Student: The target is acyl-CoA thioesterase from Ignavibacteriales.

Target sequence: MTPDPSTELFELPIKIKPEDIDRLNHVNNTVYVRWVQDAAVAHWYHAATKEEAEKYLWVVIRHEIDYKYPAKSGDDIIAKTRVGTSTALAFERLTDIYRSSDNKLLASARTLWCPVDPKSLRPVRVTDETRKRFSVMKSEK

Starting minibinder: SKPYMLKFNAKTEEEVKAFADEALAVFKEKNPDASEKEYKKWYQNMLKFLRGFFKKGIPATFIFP

In silico complex, binder last:
């Protein structure tokens, strides 16, 4: 089963925190990693059932981030995230970070997530039902 | 409740253990009815898991349920 990227986009409004800003009034580049992860987590808990949410420890070992334009104090931020290609053992997630006021693309990210059983600490396969939930969020057909 | 996000980027064995201690605290919070024997077994498994990353110098982020 393959997600439909056009129907699986999840949006998270983000508030810039005072501690995110450097002395030049720019958001520190490491903050974008936090935003990417926050968006992924929010999407997971939005789409997963309570039972599903307790089944997995998620491990991220790879972020690929292109920094396109700096966010500054006072900017309103929105993260838009979706599941890309998945295999039995890895989930690709694609996340774009925008300034809300003018839809300016600030950063673009690709993240690889690995599901692990939180008790045994062994890799596990995410069920087909759960995989479909991310593909069906916007369209049952 | 809110998920726990922990970053692993240990440079020493002491930092590996410090991370495992923090991860165990999260596990205990999520599994308060587990026995001390279960906590100890989990902790040893977590150390083994982290050492796979540590030996290769690979950082990781953990999102606990």
């Amino acid at each position: 089963m393959t997600p439909d990227p056009s129907t699986e986009l999840f949006e998270l409004p983000i508030k810039i925190k005072p501690e995110d800003i450097d002395r030049l009034n720019h958001v520190n580049n490491t903050v974008y990693v936090r935003w990417v992860q926050d968006a992924a987590v929010a999407h997971w808990y939005h789409a997963a059932t309570k039972e599903e949410a307790e089944k997995y420890l998620w491990v991220v070992i790879r972020h690929e981030i292109d920094y396109k334009y700096p966010a500054k104090s006072g900017d309103d931020i929105i993260a838009k995230t979706r599941v890309g290609t998945s295999t039995a053992l890895a989930f690709e997630r694609l996340t774009d970070i925008y300034r809300s006021s003018d839809n300016k693309l600030l950063a673009s990210a690709r993240t690889l997530w690995c599901p692990v059983d939180p008790k045994s600490l062994r890799p596990v396969r995410v069920t087909d039902e759960t995989r479909k939930r991310f593909s069906v969020m916007k369209s049952e057909k | 409740s809110k998920p726990y996000m922990l970053k692993f980027n240990a440079k020493t064995e002491e930092e590996v253990k410090a991370f495992a201690d923090e991860a165990l605290a999260v596990f205990k919070e999520k599994n308060p009815d587990a026995s001390e024997k279960e906590y100890k077994k989990w902790y040893q498994n977590m150390l083994k898991f982290l050492r796979g990353f540590f030996k290769k110098g690979i950082p990781a982020t953990f999102i606990f349920p």

Tutor: All structures and binding outcomes here are computational estimates, and none has been measured.

Student: Binder Phe53 touches target Val59 and Ile61. Binder Ile63 contacts target Val41, Trp58 and Trp113, sharing a backbone hydrogen bond with Trp58. Do F53V and I63S make the binder less effective?

Tutor: Yes, far less effective in the prediction, with no reliable bound arrangement. Losing nonpolar surface is a likely cause, though either swap could be responsible.

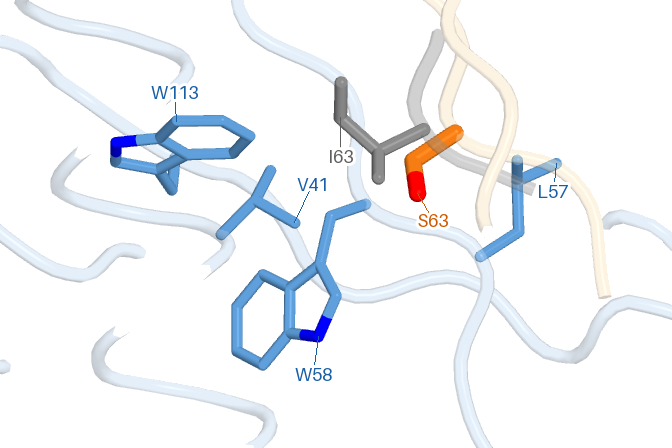
I63S overlaid on the earlier pose near target Val41, Trp58 and Trp113, with the old side chain gray, the new orange and target residues blue. Only one of the repeated predictions is pictured each time, with dashes for its possible hydrogen bonds; a bond that most other predictions lack is treated as absent in the text.

Student: Binder Phe27 meets target Lys119, and binder Phe62 rests against target Leu57 and Val59. Does the design with F27L and F62M bind more tightly?

Tutor: No, it is predicted to bind about as tightly, so neither swap stays. Leu27 has no lasting contact, while Met62 keeps target Val59. Flexible, nonpolar methionine seems an adequate substitute.

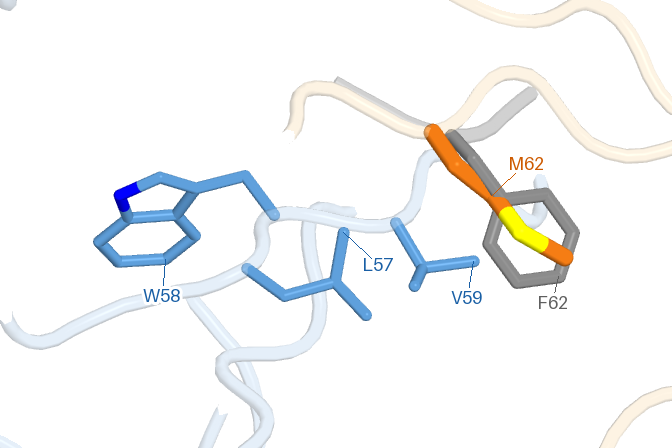
F62M beside target Leu57, Trp58 and Val59.

Student: Binder Asn9 has no steady partner on the target, and the terminal Pro65 touches target Glu54, Tyr56 and Pro118. Do N9D and P65I damage the interface?

Tutor: No, predicted binding benefits, and this becomes the working design. Asp9 stays unengaged, while Ile65 reaches target Trp44, Tyr45, Ala53 and Trp58. Target Val41 trades binder Ile63 for Met5, and target Gln37 trades binder Thr61, hydrogen bond included, for contact with Ile63. Covering the aromatic patch may help, but neither swap is tested alone.

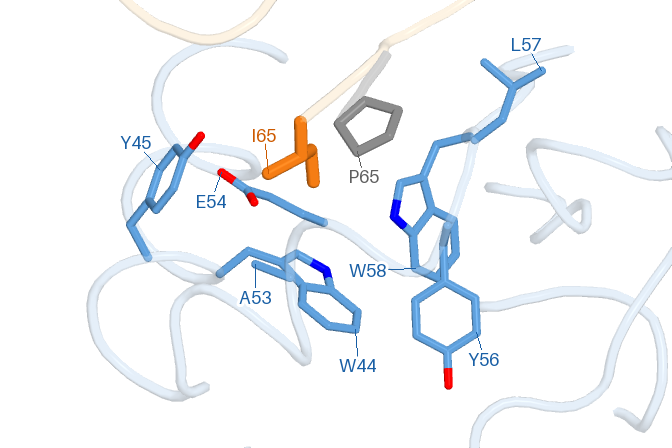
P65I among target Trp44, Tyr45, Ala53 and Trp58.

Student: Binder Met5 touches target Gln37 and Val41. Binder Trp42 hydrogen-bonds to the target's Pro118 backbone and lies against Lys119 and Leu121. Where does M5T with W42F stand against the working design?

Tutor: Far behind in predicted binding, with no dependable placement. Phenylalanine cannot donate that hydrogen bond, and threonine has less reach than methionine; either loss might matter.

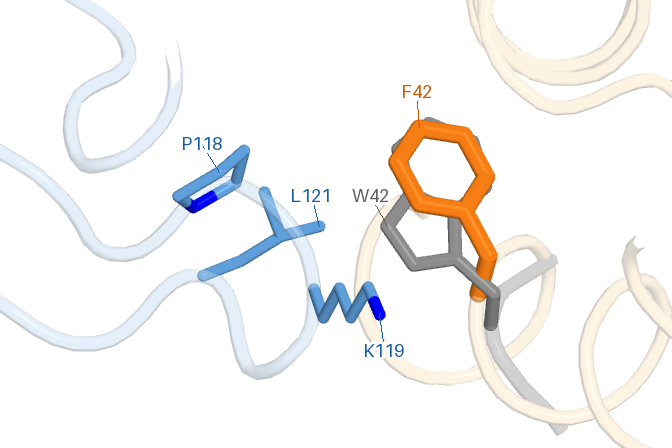
W42F near target Pro118, Lys119 and Leu121.

Student: Binder Phe62, on the second strand, contacts target Leu57 and Val59. Does F62W push affinity up or down?

Tutor: Predicted affinity goes sharply down, and no convincing complex forms. The larger double ring probably fits poorly against the target's strand.

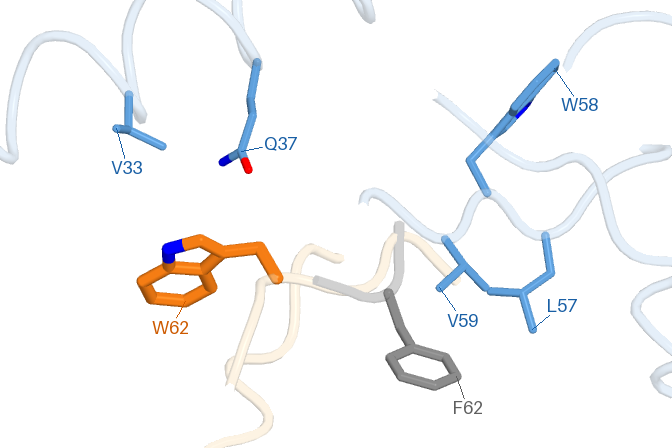
F62W overlaid on the earlier pose near target Leu57, Trp58 and Val59.

Student: Is F62D, replacing that same ring beside target Leu57 and Val59, predicted to strengthen or weaken binding?

Tutor: To weaken it greatly, leaving the binder's position uncertain. Burying a charge against nonpolar side chains is likely costly.

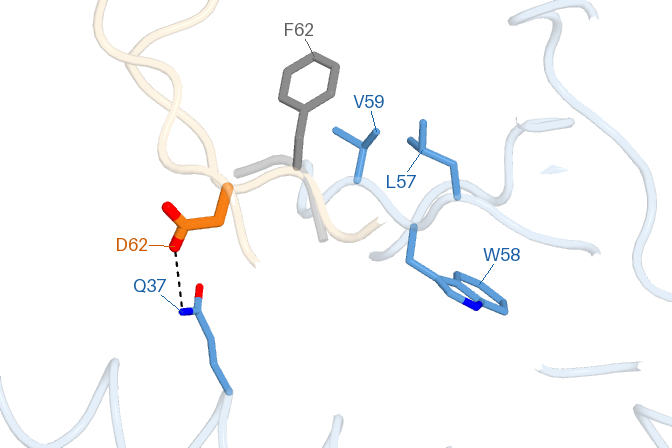
F62D with target Gln37, Leu57, Trp58 and Val59.

Student: Binder Phe49 touches target Val59, and binder Ile65 meets target Trp44, Tyr45, Ala53 and Trp58. Do F49Y and I65W render the binder less effective?

Tutor: Yes, modelled binding is much poorer, with no trustworthy arrangement. Both swaps add bulk, so crowding at either site is plausible.

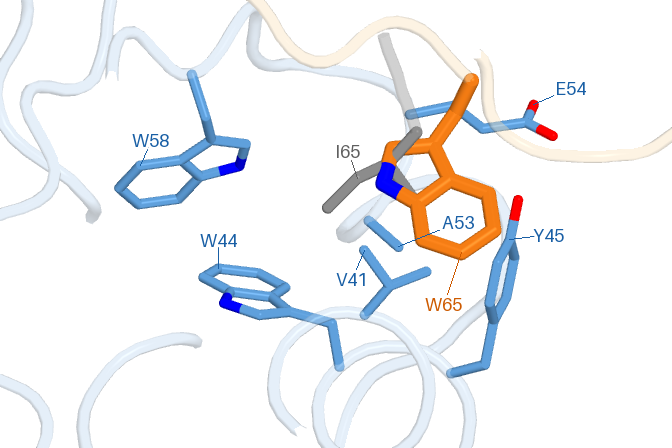
I65W overlaid on the earlier pose near target Trp44, Tyr45 and Trp58.

Student: F49L alone replaces the ring on the binder's second helix that meets target Val59. Does this design bind more tightly?

Tutor: Yes, it is predicted to, and it becomes the working design. Leu49 leaves target Val59 and only grazes Leu121, so the contacts don't explain the gain.

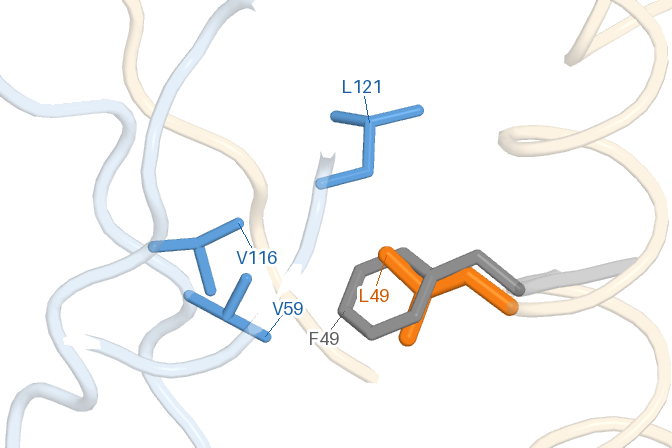
F49L near target Val59, Val116 and Leu121.

Student: Binder Ala60 brushes target Val59 and Val60, while binder Phe62 sits against Leu57 and Val59. Do A60R and F62Y harm the interface?

Tutor: Yes, predicted binding suffers badly, and no clear docking emerges. Arginine's bulk and charge, or tyrosine's hydroxyl, may be unwelcome on this nonpolar stretch.

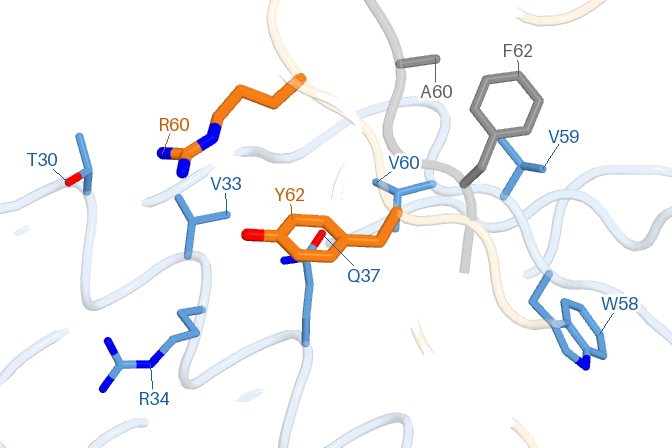
F62Y and A60R near target Gln37, Trp58, Val59 and Val60.

Student: Binder Phe62 and Phe64 both touch target Leu57, with Phe62 also on Val59. Where do F62W and F64E leave the design?

Tutor: Far behind the working design in the prediction, without a credible complex. F62W already does comparable harm alone, so this says little about Glu64.

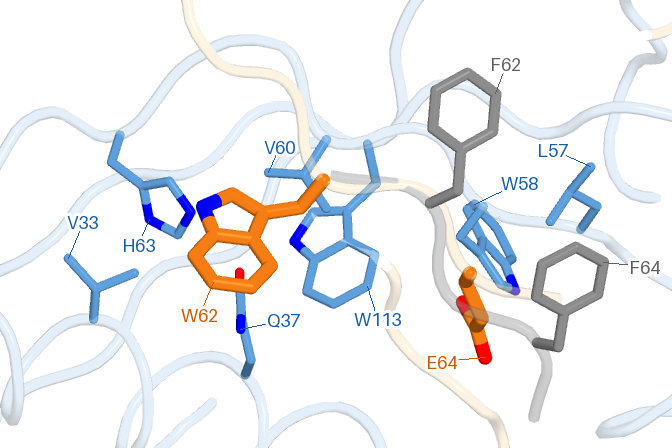
F62W and F64E overlaid on the earlier pose near target Leu57, Trp58 and Val60.

Student: Binder Phe53 leans on target Val59 and Ile61. Does F53L move affinity up or down?

Tutor: Neither way, the prediction suggests, so the working design stands. Leu53 makes no persistent target contact, implying that the ring's contacts are dispensable.

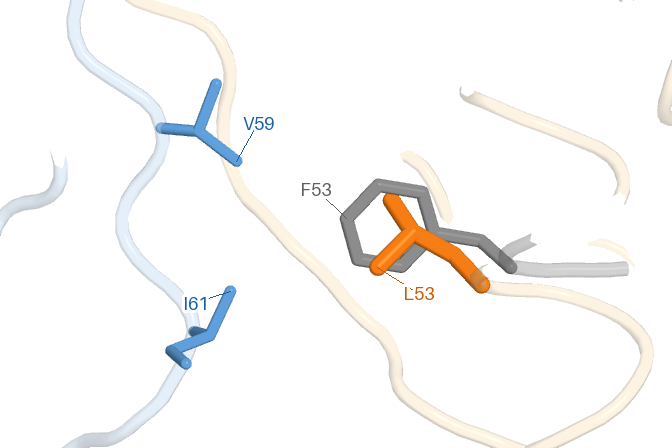
F53L beside target Val59 and Ile61.

Student: Binder Thr61 shares a backbone hydrogen bond with target Val60. Is T61R expected to strengthen or weaken binding?

Tutor: Neither; predicted binding stays about the same, and Thr61 remains. Arg61 keeps the bond and reaches target Val33, while binder Ile63 gains packing against target Trp58. The backbone pairing probably matters more than this side chain.

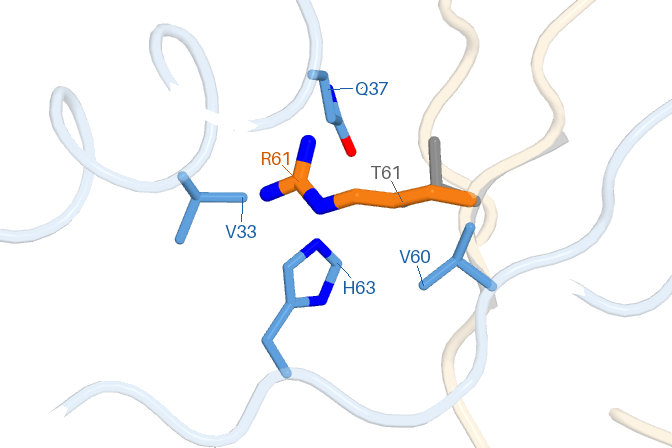
T61R near target Val33, Gln37, Val60 and His63.

Student: Besides Thr61's bond to target Val60, binder Ile63 pairs with the backbone of target Trp58 and touches Gln37, Val60 and Trp113. Do T61W and I63T make binding less effective?

Tutor: Yes, less effective as modelled. Both backbone bonds survive, Trp61 contacts target Val33, Gln37, Val60 and His63, and binder Ile65 adds target Glu54. However, Thr63 loses isoleucine's packing, which may outweigh those additions, though the swaps aren't separated.

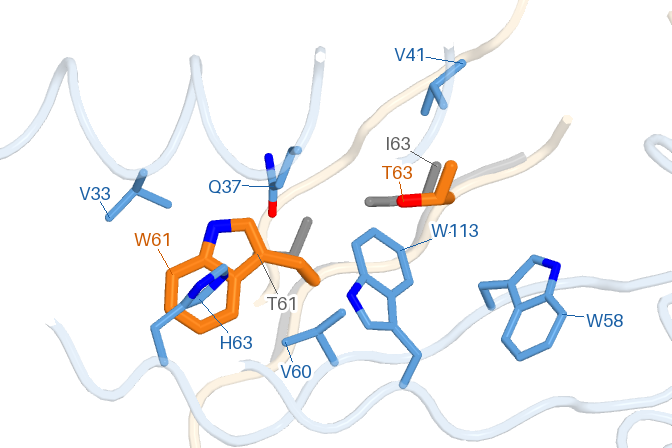
I63T and T61W among target Val33, Gln37, Trp58, Val60 and Trp113.

Student: Binder Phe53 contacts target Val59 and Ile61, and binder Ala60 skims Val59 and Val60. Do F53I and A60M give tighter binding?

Tutor: No, predicted binding is far looser, with no settled placement. Isoleucine, branched near the backbone, may suit the helix poorly, or methionine may crowd the paired strands.

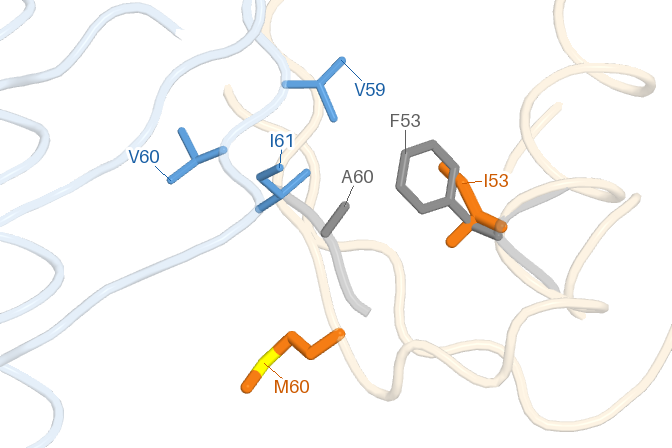
A60M and F53I overlaid on the earlier pose near target Val59, Val60 and Ile61.

Student: Binder Trp42 engages target Pro118, Lys119 and Leu121, while binder Phe53 covers target Val59 and Ile61. Do W42V and F53N damage the interface?

Tutor: Yes, computed binding suffers severely, and the complex is unresolved. Valine cannot supply tryptophan's hydrogen bond, and asparagine brings polarity to a nonpolar site; either could contribute.

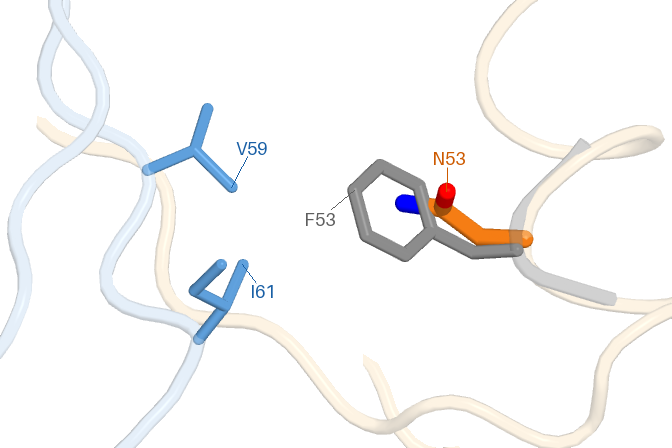
F53N overlaid on the earlier pose beside target Val59 and Ile61.

Student: Binder Phe53 touches target Val59 and Ile61, and binder Ile65 contacts target Trp44, Tyr45, Ala53 and Trp58. Where does F53L with I65P stand?

Tutor: Ahead in predicted binding, so both swaps are kept. Leu53 has no steady target contact, and Pro65 meets target Glu54, Tyr56, Leu57 and Pro118. Binder Ile58 gains target Ile61, while binder Met5 loses Gln37. Since F53L alone changes little, proline or the combination likely supplies the gain. Replacing proline accompanies an earlier improvement, so its value may depend on context.

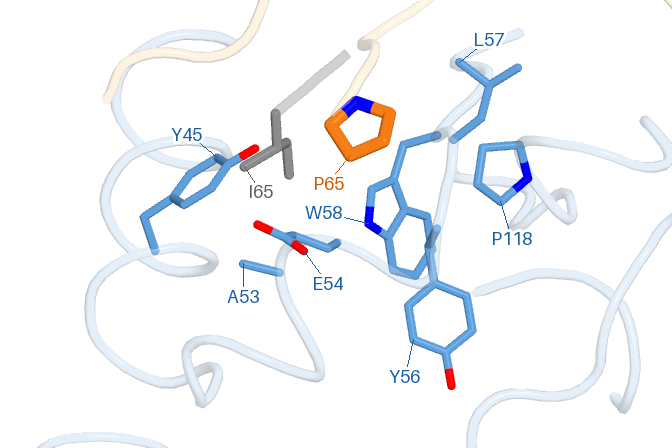
I65P among target Tyr45, Glu54, Tyr56, Leu57 and Pro118.

Student: Which design is best overall?

Tutor: This one, carrying N9D, F49L and F53L, with Pro65 restored. It is predicted to bind far better than the start, with a confidently modelled interface.

Final sequence: SKPYMLKFDAKTEEEVKAFADEALAVFKEKNPDASEKEYKKWYQNMLKLLRGLFKKGIPATFIFP

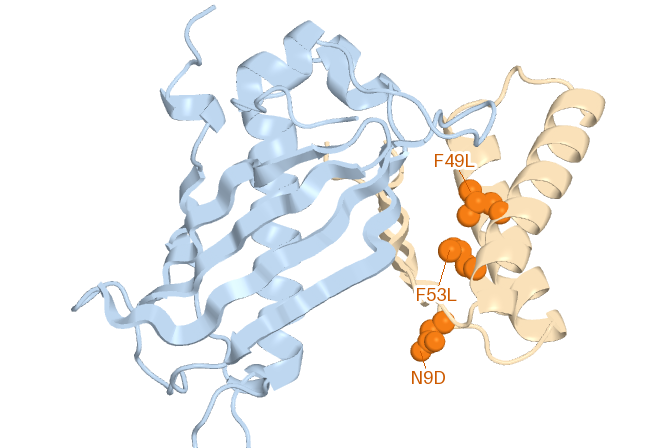
The final complex, with the target pale blue, the binder pale orange and side chains differing from the start as orange spheres.

Student: What does this target want from a binder?

Tutor: The predictions favor strand pairing, with the backbones of binder residues 61 and 63 bonded to target Val60 and Trp58. Position 61 accepts threonine or arginine. Position 62 suits phenylalanine, and apparently methionine, against target Val59, but not tryptophan or aspartate. Nonpolar Ile63 covers target Trp58 and Trp113, Phe64 covers Leu57, and Trp42 holds the target loop around Pro118.

They also favor leucine at binder position 49, leucine or phenylalanine at 53, and proline at 65 alongside those leucines. On the less certain evidence of paired swaps, they argue against shrinking Trp42, enlarging Ala60 or making Ile63 polar.